User: The target is ribosome-binding factor A from a Bacteroidota bacterium, a small protein that helps mature the small ribosomal subunit. The sequence may be only one domain of it.
Target sequence: MESTRQKKVSKVYQQELGIYFQRNGSSFAKGGMITVTAVRVSPDLGVAKVYLSIFAVADKQAVLKEIKERDWEVRKYLASERPEMRVVPELQFYIDDSLDHIERIDELLKGG
The binder is a nanobody.
Starting binder: EVQLVESGGGLVEAGGSLRLSCVASGLVSELNNMAWFRQVPGQEREFVSHIVIGTGYTYYADSVKGRFTISRDNAKNAMYLQMNELKPDDTAVYYCAASRLLEDDDGDDYFKLFWGQGTQVTVSS

This is the structural model for those sequences.
């Protein structure tokens, strides 16, 4: 269960990371789009789980891997945009596959 | 629990417009995303558009980009799909979907997906 403080911090990071990936997403996902669909911070605010929907790319896992390899760029952005937060969390990136559930609807129609 | 109710479907001639609505109720305070999907009987459910709650960022399937616009009214927990320049190929049942990030008993995060009942859109030639 998230505290009120965790929820507020999560919303701030979701907004800032959303802006970051809107502006810089093409450097990770050529021709694709990256959206931040959720952020959840740990109770001590030291870790942030960042959930990403990645669209219009052939290999979402390759994009995710590049984001993880370049997390220092993302953390630098957060530090510069929100210095009042004092501590930039460790970022853990995950794919939000909730919008990909169409594969489970009808196996007989997998011709596409 | 979250309940989603779509409305605004109907019959329209090619080139026409419709506006779909989806109203969310119940435990809606922490929804993460809302989306539109559509399905023709005998085919896979197809992604149409989504909007990230809070940030307002939107994304569209290529087949509808430029013709459809997703929007949201935060105060009403409502999402809309403005469909312009409709084509017979847009004929389908349109579903509202919403997702919420939850934590299970072991502390692991998962997304729970909620679906509406669907609203029929028929585009005649």
């Amino acid at each position: 269960m998230e505290s009120t403080r965790q929820k507020k911090v999560s919303k701030v990071y979701q907004q800032e990371l959303g802006i970051y990936f809107q502006r810089n997403g093409s450097s990770f996902a050529k021709g694709g789009m990256i959206t931040v669909t959720a952020v959840r911070v740990s109770p001590d605010l030291g870790v942030a789980k960042v959930y990403l929907s990645i669209f219009a790319v052939a290999d979402k896992q390759a994009v995710l891997k590049e984001i993880k390899e370049r997390d220092w760029e993302v953390r630098k952005y957060l530090a510069s945009e929100r210095p009042e937060m004092r501590v930039v969390p460790e970022l853990q990136f995950y794919i939000d596959d909730s919008l990909d559930h169409i594969e489970r609807i009808d196996e007989l129609l997998k011709g596409g | 629990e979250v309940q989603l109710v779509e409305s605004g479907g109907g019959l329209v001639e090619a080139g026409g417009s419709l506006r779909l609505s989806c109203v969310a109720s119940g435990l809606v305070s922490e929804l993460n995303n809302m989306a539109w999907f559509r399905q023709v009987p005998g085919q896979e459910r197809e992604f149409v558009s989504h909007i990230v709650i809070g940030t307002g960022y939107t994304y569209y399937a290529d087949s509808v980009k430029g013709r459809f616009t997703i929007s949201r009214d935060n105060a009403k927990n409502a999402m809309y799909l403005q469909m312009n320049e409709l084509k017979p190929d847009d004929t389908a049942v349109y579903y509202c979907a919403a997702s919420r990030l939850l934590e299970d008993d072991d502390g692991d995060d998962y997304f729970k997906l909620f679906w509406g009942q669907g609203t029929q859109v028929t585009v005649s030639s």
Where does it sit?

Expert: On a surface built from three parts of the target. Helices supply Lys7, Lys11, Gln14, Gln15, Gly18 and Gln22; strands supply Met33, Thr37, Arg40, Lys49, Tyr51 and Phe55; loops supply Asp96, Ser98, Leu99 and Ile102. The binder's CDR2 spans helix and strand, while CDR3 covers Arg40 and Tyr51. Binder numbering simply runs along the chain. Structures and binding outcomes here are all computed, and none is measured.

User: The first step is N32H + V52E + D109Y. In the template, binder Asn32 hydrogen-bonds to the backbone of target Thr37, and Val52 rests on Thr37. Asp109 in CDR3 forms salt bridges with Arg40 and Lys49 and a hydrogen bond with Tyr51. Should this variant bind worse than the template?

Expert: Yes, far worse, by prediction, so the template stays. The model finds no reliable placement, leaving no new contacts to read. One likely contributor is that Tyr109 lacks the negative charge that pairs with Arg40 and Lys49.

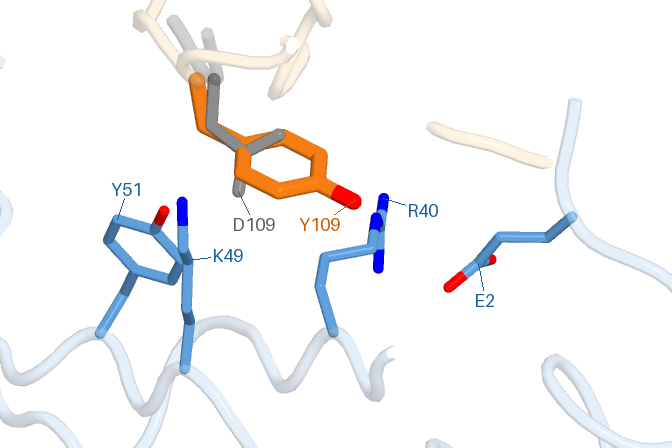
Close-up of D109Y, with the old side chain gray, the new one orange, and target residues Glu2, Arg40, Lys49 and Tyr51 blue. Each close-up shows one of several predicted models, with close polar atoms joined by dashes; the description keeps to bonds found in a majority of the models.

User: Next is L101P + L113F, both in CDR3. Leu101 lies against target Arg40 and Tyr51, and its backbone hydrogen-bonds to Arg40. Leu113 only grazes Ser98. How does the result compare with the template?

Expert: It is predicted to bind far worse, and the template is unchanged. Again the modelled complex is too uncertain to give contacts. Proline is smaller and stiffer than leucine, which may not suit position 101, but L113F comes along with it and the two can't be separated.

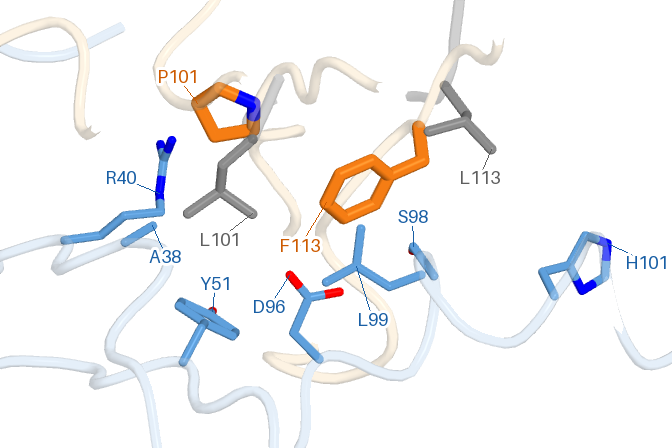
Close-up of L101P and L113F near target residues Arg40, Tyr51, Ser98 and Leu99.

User: Now N33Y + G54L. Asn33 in CDR1 touches target Thr37 and hydrogen-bonds to Asp96. Gly54 in CDR2 has only slight contact with Gln15. Keep or toss?

Expert: Keep; predicted binding improves by a large margin, and both swaps enter the template. Tyr33 now lies against Thr37 and Leu99 and hydrogen-bonds to Ser98. Leu54 covers Lys11, Gln14 and Gln15, and binder Phe47 reaches Leu99, though Tyr57 gives up a hydrogen bond to the backbone of Ile19. The added side-chain surface probably helps, but this step can't divide the gain between the two swaps.

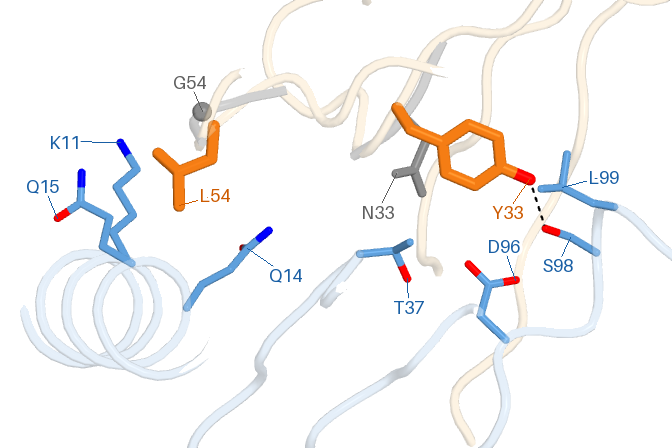
Close-up of N33Y and G54L near target residues Lys11, Gln14, Gln15, Thr37, Ser98 and Leu99.

User: On that new template, consider Y57Q + F111K. Tyr57 in CDR2 sits against target Gly18 and Gln22. Phe111 in CDR3 touches Ala38, Tyr51, Asp96 and Ser98. Would this bind worse than the template?

Expert: Yes, it is predicted to be far worse, and neither swap is kept. Gln57 shifts to Met33 and Thr35 and hydrogen-bonds to the backbone of Ile34. Lys111 gains a salt bridge with Asp96 and a hydrogen bond with Thr37, but Val52 loses Thr37. The new polar links apparently don't repay the loss of two aromatic side chains.

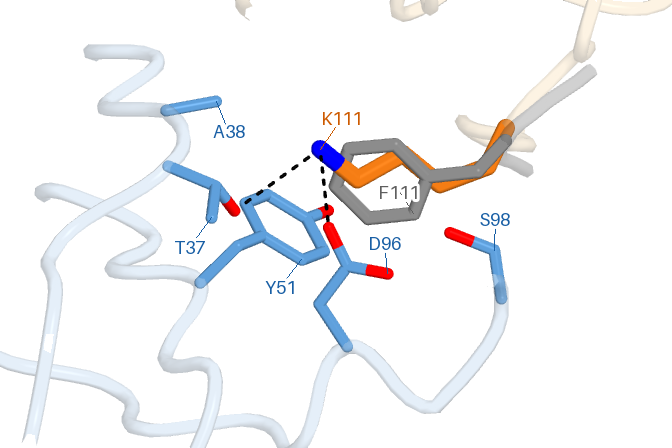
Close-up of F111K near target residues Thr37, Ala38, Tyr51, Asp96 and Ser98.

User: The next step is V52I + T55Y + L102K. Val52 rests on target Thr37, Thr55 on Gln14, and Leu102 is only lightly in contact with Arg40. Following these swaps, how does the binder compare?

Expert: It is expected to bind worse, so the template stands. Ile52 still meets Thr37. Tyr55 reaches Gln14, Gln15 and Gly18 and hydrogen-bonds to the backbone of Val36, while Lys102 stays at the edge of Arg40. Meanwhile Leu54 loses Gln15, and Tyr57 trades Gly18 for Thr35. Perhaps the bulk of Tyr55 crowds its neighbors, though three swaps share the result.

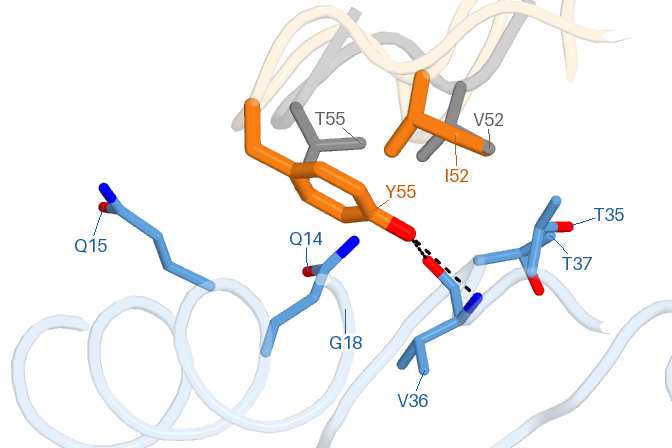
Close-up of V52I and T55Y near target residues Gln14, Gln15, Gly18, Val36 and Thr37.

User: Then Y33I + V52N + E103S. Tyr33 touches target Thr37 and Leu99 and hydrogen-bonds to Ser98; Val52 rests on Thr37; Glu103 lies loosely near Met1 and Arg40. Keep or toss?

Expert: Toss; predicted binding worsens greatly. Ile33 keeps Thr37 and Leu99 but not the hydrogen bond. Asn52 bonds to the backbone of Val36, Ser103 to Arg40, and binder Ser99 to Ser98. Against that, Glu30 loses its salt bridge with Lys7, and Phe47 loses Phe55 and Leu99. Polar Asn52 is probably a poor stand-in for greasy valine, but the swaps aren't separated.

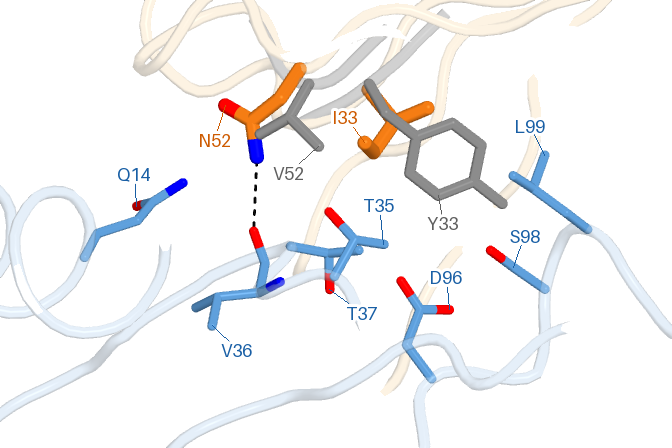
Close-up of Y33I and V52N near target residues Val36, Thr37, Asp96, Ser98 and Leu99.

User: What about Y57G + D109E? Tyr57 covers target Gly18 and Gln22. Asp109 pairs with Arg40 and Lys49, hydrogen-bonds to Tyr51 and lies against Arg40 and Tyr51. Should this bind worse than the template?

Expert: Yes, worse, according to the prediction, and the template is unchanged. Gly57 makes no lasting contact with the target. Glu109 keeps both salt bridges and the hydrogen bond, and still rests on Tyr51. The missing side chain at 57 is the likelier cause, since glutamate preserves the charge at 109.

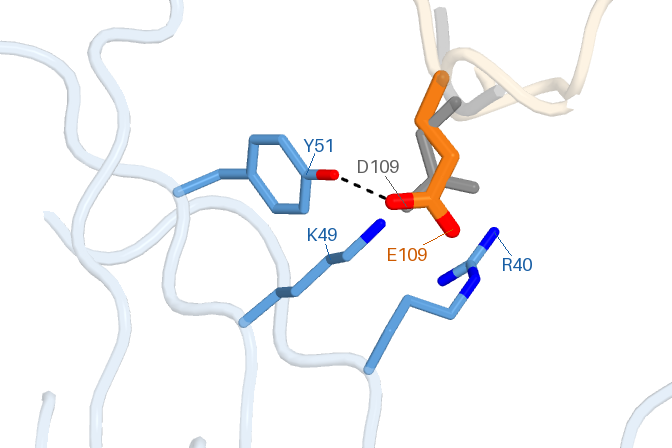
Close-up of D109E near target residues Arg40, Lys49 and Tyr51.

User: The next step is Y33N + S99T + L102V, which puts the original asparagine back at 33. Tyr33 touches target Thr37 and Leu99 and hydrogen-bonds to Ser98. Ser99 and Leu102, both in CDR3, make only faint contact with Ser98 and Arg40 respectively. How does it compare?

Expert: It is predicted to bind better, and all three swaps join the template. Asn33 keeps only Thr37. Thr99 lightly meets Ser98 and Leu99, and Val102 stays near Arg40. Leu101 gains Ala38, while Phe47 loses Phe55. These contacts don't clearly explain the gain, and no single swap can claim it.

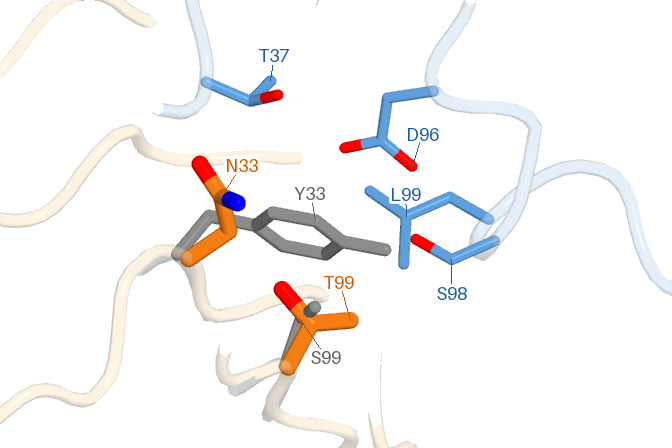
Close-up of Y33N and S99T near target residues Thr37, Asp96, Ser98 and Leu99.

User: From there, take E30D + A35G + T99V. Glu30 in CDR1 forms a salt bridge with target Lys7, Ala35 sits against Leu99, and Thr99 lightly touches Ser98 and Leu99. Keep or toss?

Expert: Toss; binding is predicted to worsen. Asp30 and Gly35 have no steady contact with the target, Val99 brushes only Ser98, and Phe111 loses Ala38. Asp30 and Gly35 are both smaller than what they replace, which may be why those contacts go. Their shares of the loss remain unknown.

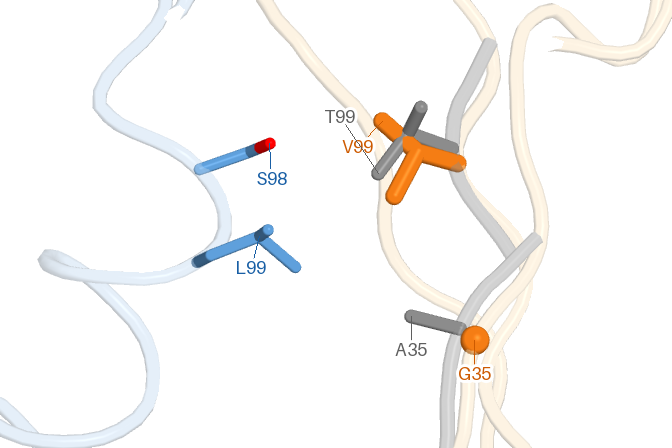
Close-up of A35G and T99V near target residues Ser98 and Leu99.

User: Now T99S + D109E. Thr99 lightly touches target Ser98 and Leu99; Asp109 holds Arg40, Lys49 and Tyr51 as before. Is this variant worse than the template?

Expert: No, about the same, as far as the prediction can tell, so the template carries on without these swaps. Ser99 grazes Ser98 only, and Leu101 loses Ala38. Glu109 keeps every contact that Asp109 makes. The likely reason is that aspartate and glutamate carry the same negative charge.

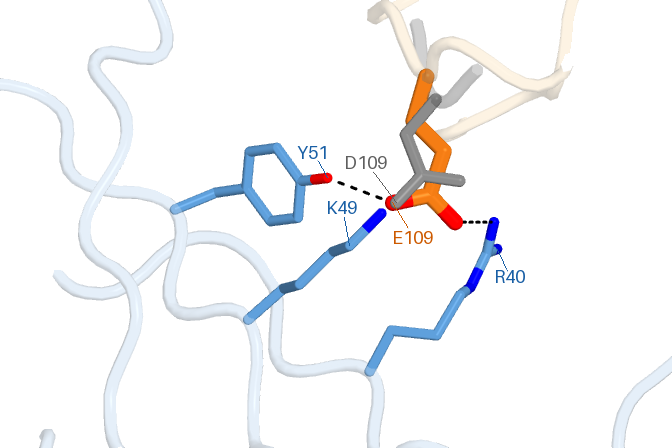
Close-up of D109E, here paired with T99S, near target residues Arg40, Lys49 and Tyr51.

User: Next, L31I + F111W. Leu31 in CDR1 has no steady contact with the target, while Phe111 lies against Ala38, Tyr51, Asp96 and Ser98. Following these swaps, how does the binder compare?

Expert: It is predicted to bind better, and both swaps enter the template. Ile31 still touches nothing steadily, and Trp111 covers the same four residues as phenylalanine did. Asn33 gains a hydrogen bond to the backbone of Thr37. On the other side, Glu30 loses Lys7, His50 loses Leu99 and Leu101 loses Ala38. Tryptophan's larger aromatic surface may help, though the contact changes are mixed and L31I isn't tested apart.

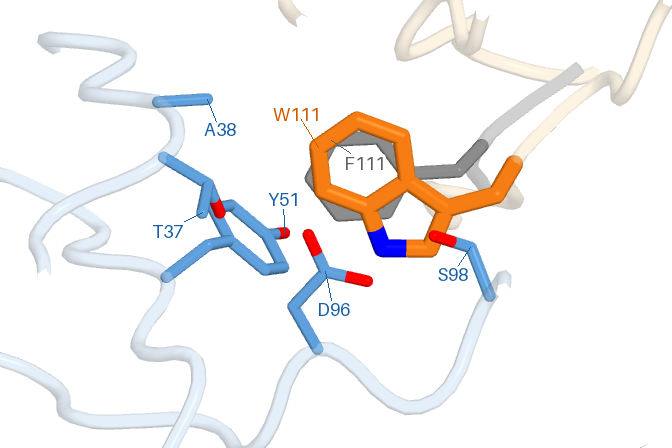
Close-up of F111W near target residues Ala38, Tyr51, Asp96 and Ser98.

User: The next step is A35P + V52R. Ala35 now only lightly meets target Leu99, and Val52 rests on Thr37. Keep or toss?

Expert: Toss; the predicted loss is large. The model can't place this variant dependably, so there are no contacts to compare. Arg52 is much larger than valine and charged, which may not suit the spot beside Thr37, but A35P could matter just as much.

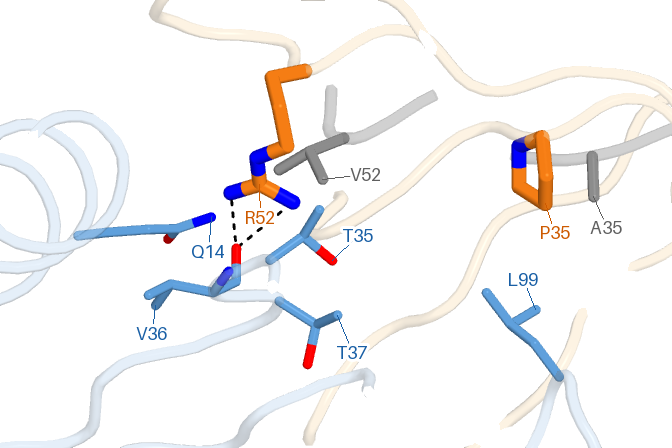
Close-up of A35P and V52R near target residues Val36, Thr37 and Leu99.

User: Then L101F + D109R. Leu101 lies on target Arg40 and Tyr51, with its backbone hydrogen-bonded to Arg40. Asp109 pairs with Arg40 and Lys49 and hydrogen-bonds to Tyr51. Should this bind worse than the template?

Expert: Yes, far worse, in the prediction, and the template stays. No trustworthy arrangement of the complex emerges. Arg109 would put a positive charge where the target already has Arg40 and Lys49, so repulsion is a likely factor. The effect of L101F can't be read separately.

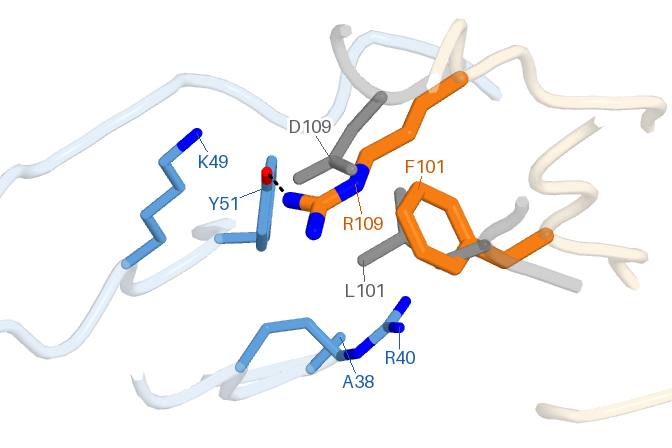
Close-up of L101F and D109R near target residues Arg40, Lys49 and Tyr51.

User: How about N33Q + L101D? Asn33 touches target Thr37 and hydrogen-bonds to its backbone. Leu101 is as just described. How does this compare with the template?

Expert: It is predicted to bind far worse, and neither swap is kept. Yet contacts are gained: Gln33 meets Thr37 and Leu99 and hydrogen-bonds to Asp96 and Ser98, Asp101 forms a salt bridge with Arg40, Asn32 bonds to the backbone of Thr37, His50 bonds to Thr35, and Phe47 touches Phe55. Thr99 loses Leu99, and position 101 no longer covers Tyr51. Losing leucine's greasy surface may outweigh the new charge pair, but that is only an inference.

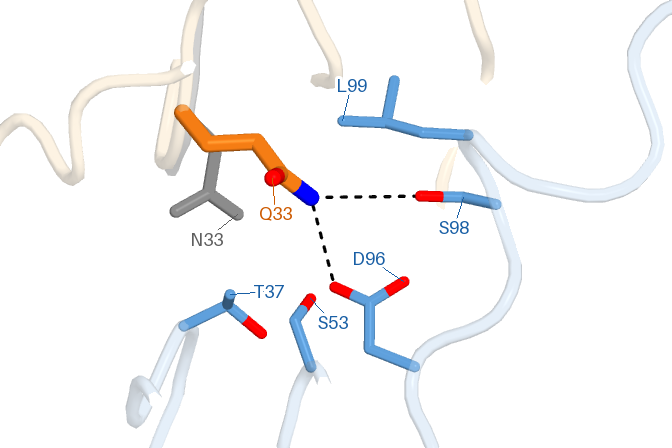
Close-up of N33Q near target residues Thr37, Asp96, Ser98 and Leu99.

User: Next is E103Y + W111N. Glu103 sits loosely by target Arg40, and Trp111 covers Ala38, Tyr51, Asp96 and Ser98. Keep or toss?

Expert: Toss; binding is predicted to be far worse. The modelled pose is again too unsure to yield contacts. Asn111 is small and polar where a broad aromatic was, a probable contributor, with the part played by E103Y unknown.

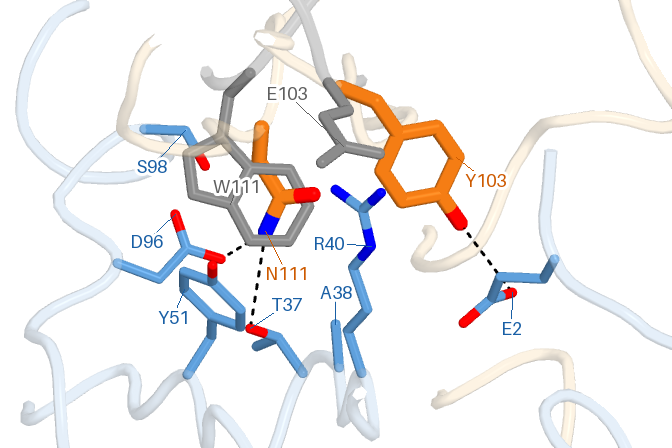
Close-up of E103Y and W111N near target residues Ala38, Arg40, Tyr51, Asp96 and Ser98.

User: And V52F + E103L? Val52 rests on target Thr37, and Glu103 is still only near Arg40. Would this bind worse than the template?

Expert: Yes, far worse, by prediction, so the template remains. Phe52 spreads over Thr35, Thr37, Ser53 and Phe55, and Leu103 rests on Arg40. Asn32 bonds to the backbone of Thr37, while Asn33 exchanges that bond for one to Asp96. His50 leaves Phe55 for Leu99, and Leu54 loses Lys11. Phe52 is perhaps too bulky and displaces its neighbors.

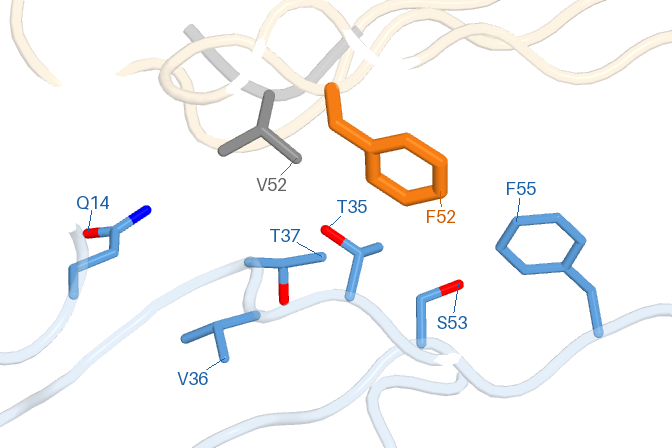
Close-up of V52F near target residues Thr35, Thr37, Ser53 and Phe55.

User: So which design comes out best overall?

Expert: The template left after V52F + E103L is set aside. It differs from the start by L31I, G54L, S99T, L102V and F111W, and is predicted to bind far better than the start.
Final binder: EVQLVESGGGLVEAGGSLRLSCVASGLVSEINNMAWFRQVPGQEREFVSHIVILTGYTYYADSVKGRFTISRDNAKNAMYLQMNELKPDDTAVYYCAATRLVEDDDGDDYWKLFWGQGTQVTVSS

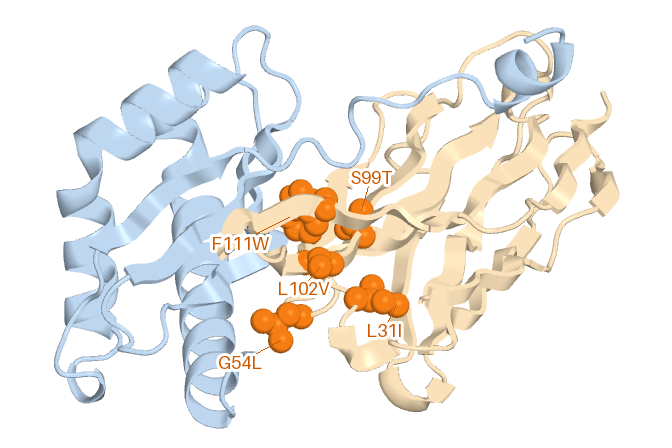
The whole final complex, with the target pale blue, the binder pale orange, and the side chains that differ from the start shown as orange spheres.

User: What does this target want from a binder, then?

Expert: The predictions favor a negative charge at 109, facing target Arg40 and Lys49. Glutamate seems tolerated there, while steps with tyrosine or arginine fare far worse. They favor a broad aromatic at 111, over Ala38, Tyr51, Asp96 and Ser98; lysine and asparagine appear in poor steps. Leucine looks best at 101, against Arg40 and Tyr51, since steps bringing proline, phenylalanine or aspartate all lose badly.

In CDR2, they favor a compact, greasy valine at 52, beside Thr37. Charged, polar and bulkier replacements all sit in losing steps, the mildest being the one with isoleucine. Tyr57 is worth keeping over Gly18 and Gln22, and Leu54 suits Lys11, Gln14 and Gln15. Position 33 is less clear: asparagine and tyrosine both occur in improved designs, isoleucine and glutamine only in poor ones.

What to avoid is trading greasy or aromatic cover for a few new polar bonds, or reversing the charge at 109. Most swaps were tested in company, so these are leanings, and a longer contact list alone doesn't promise better predicted binding.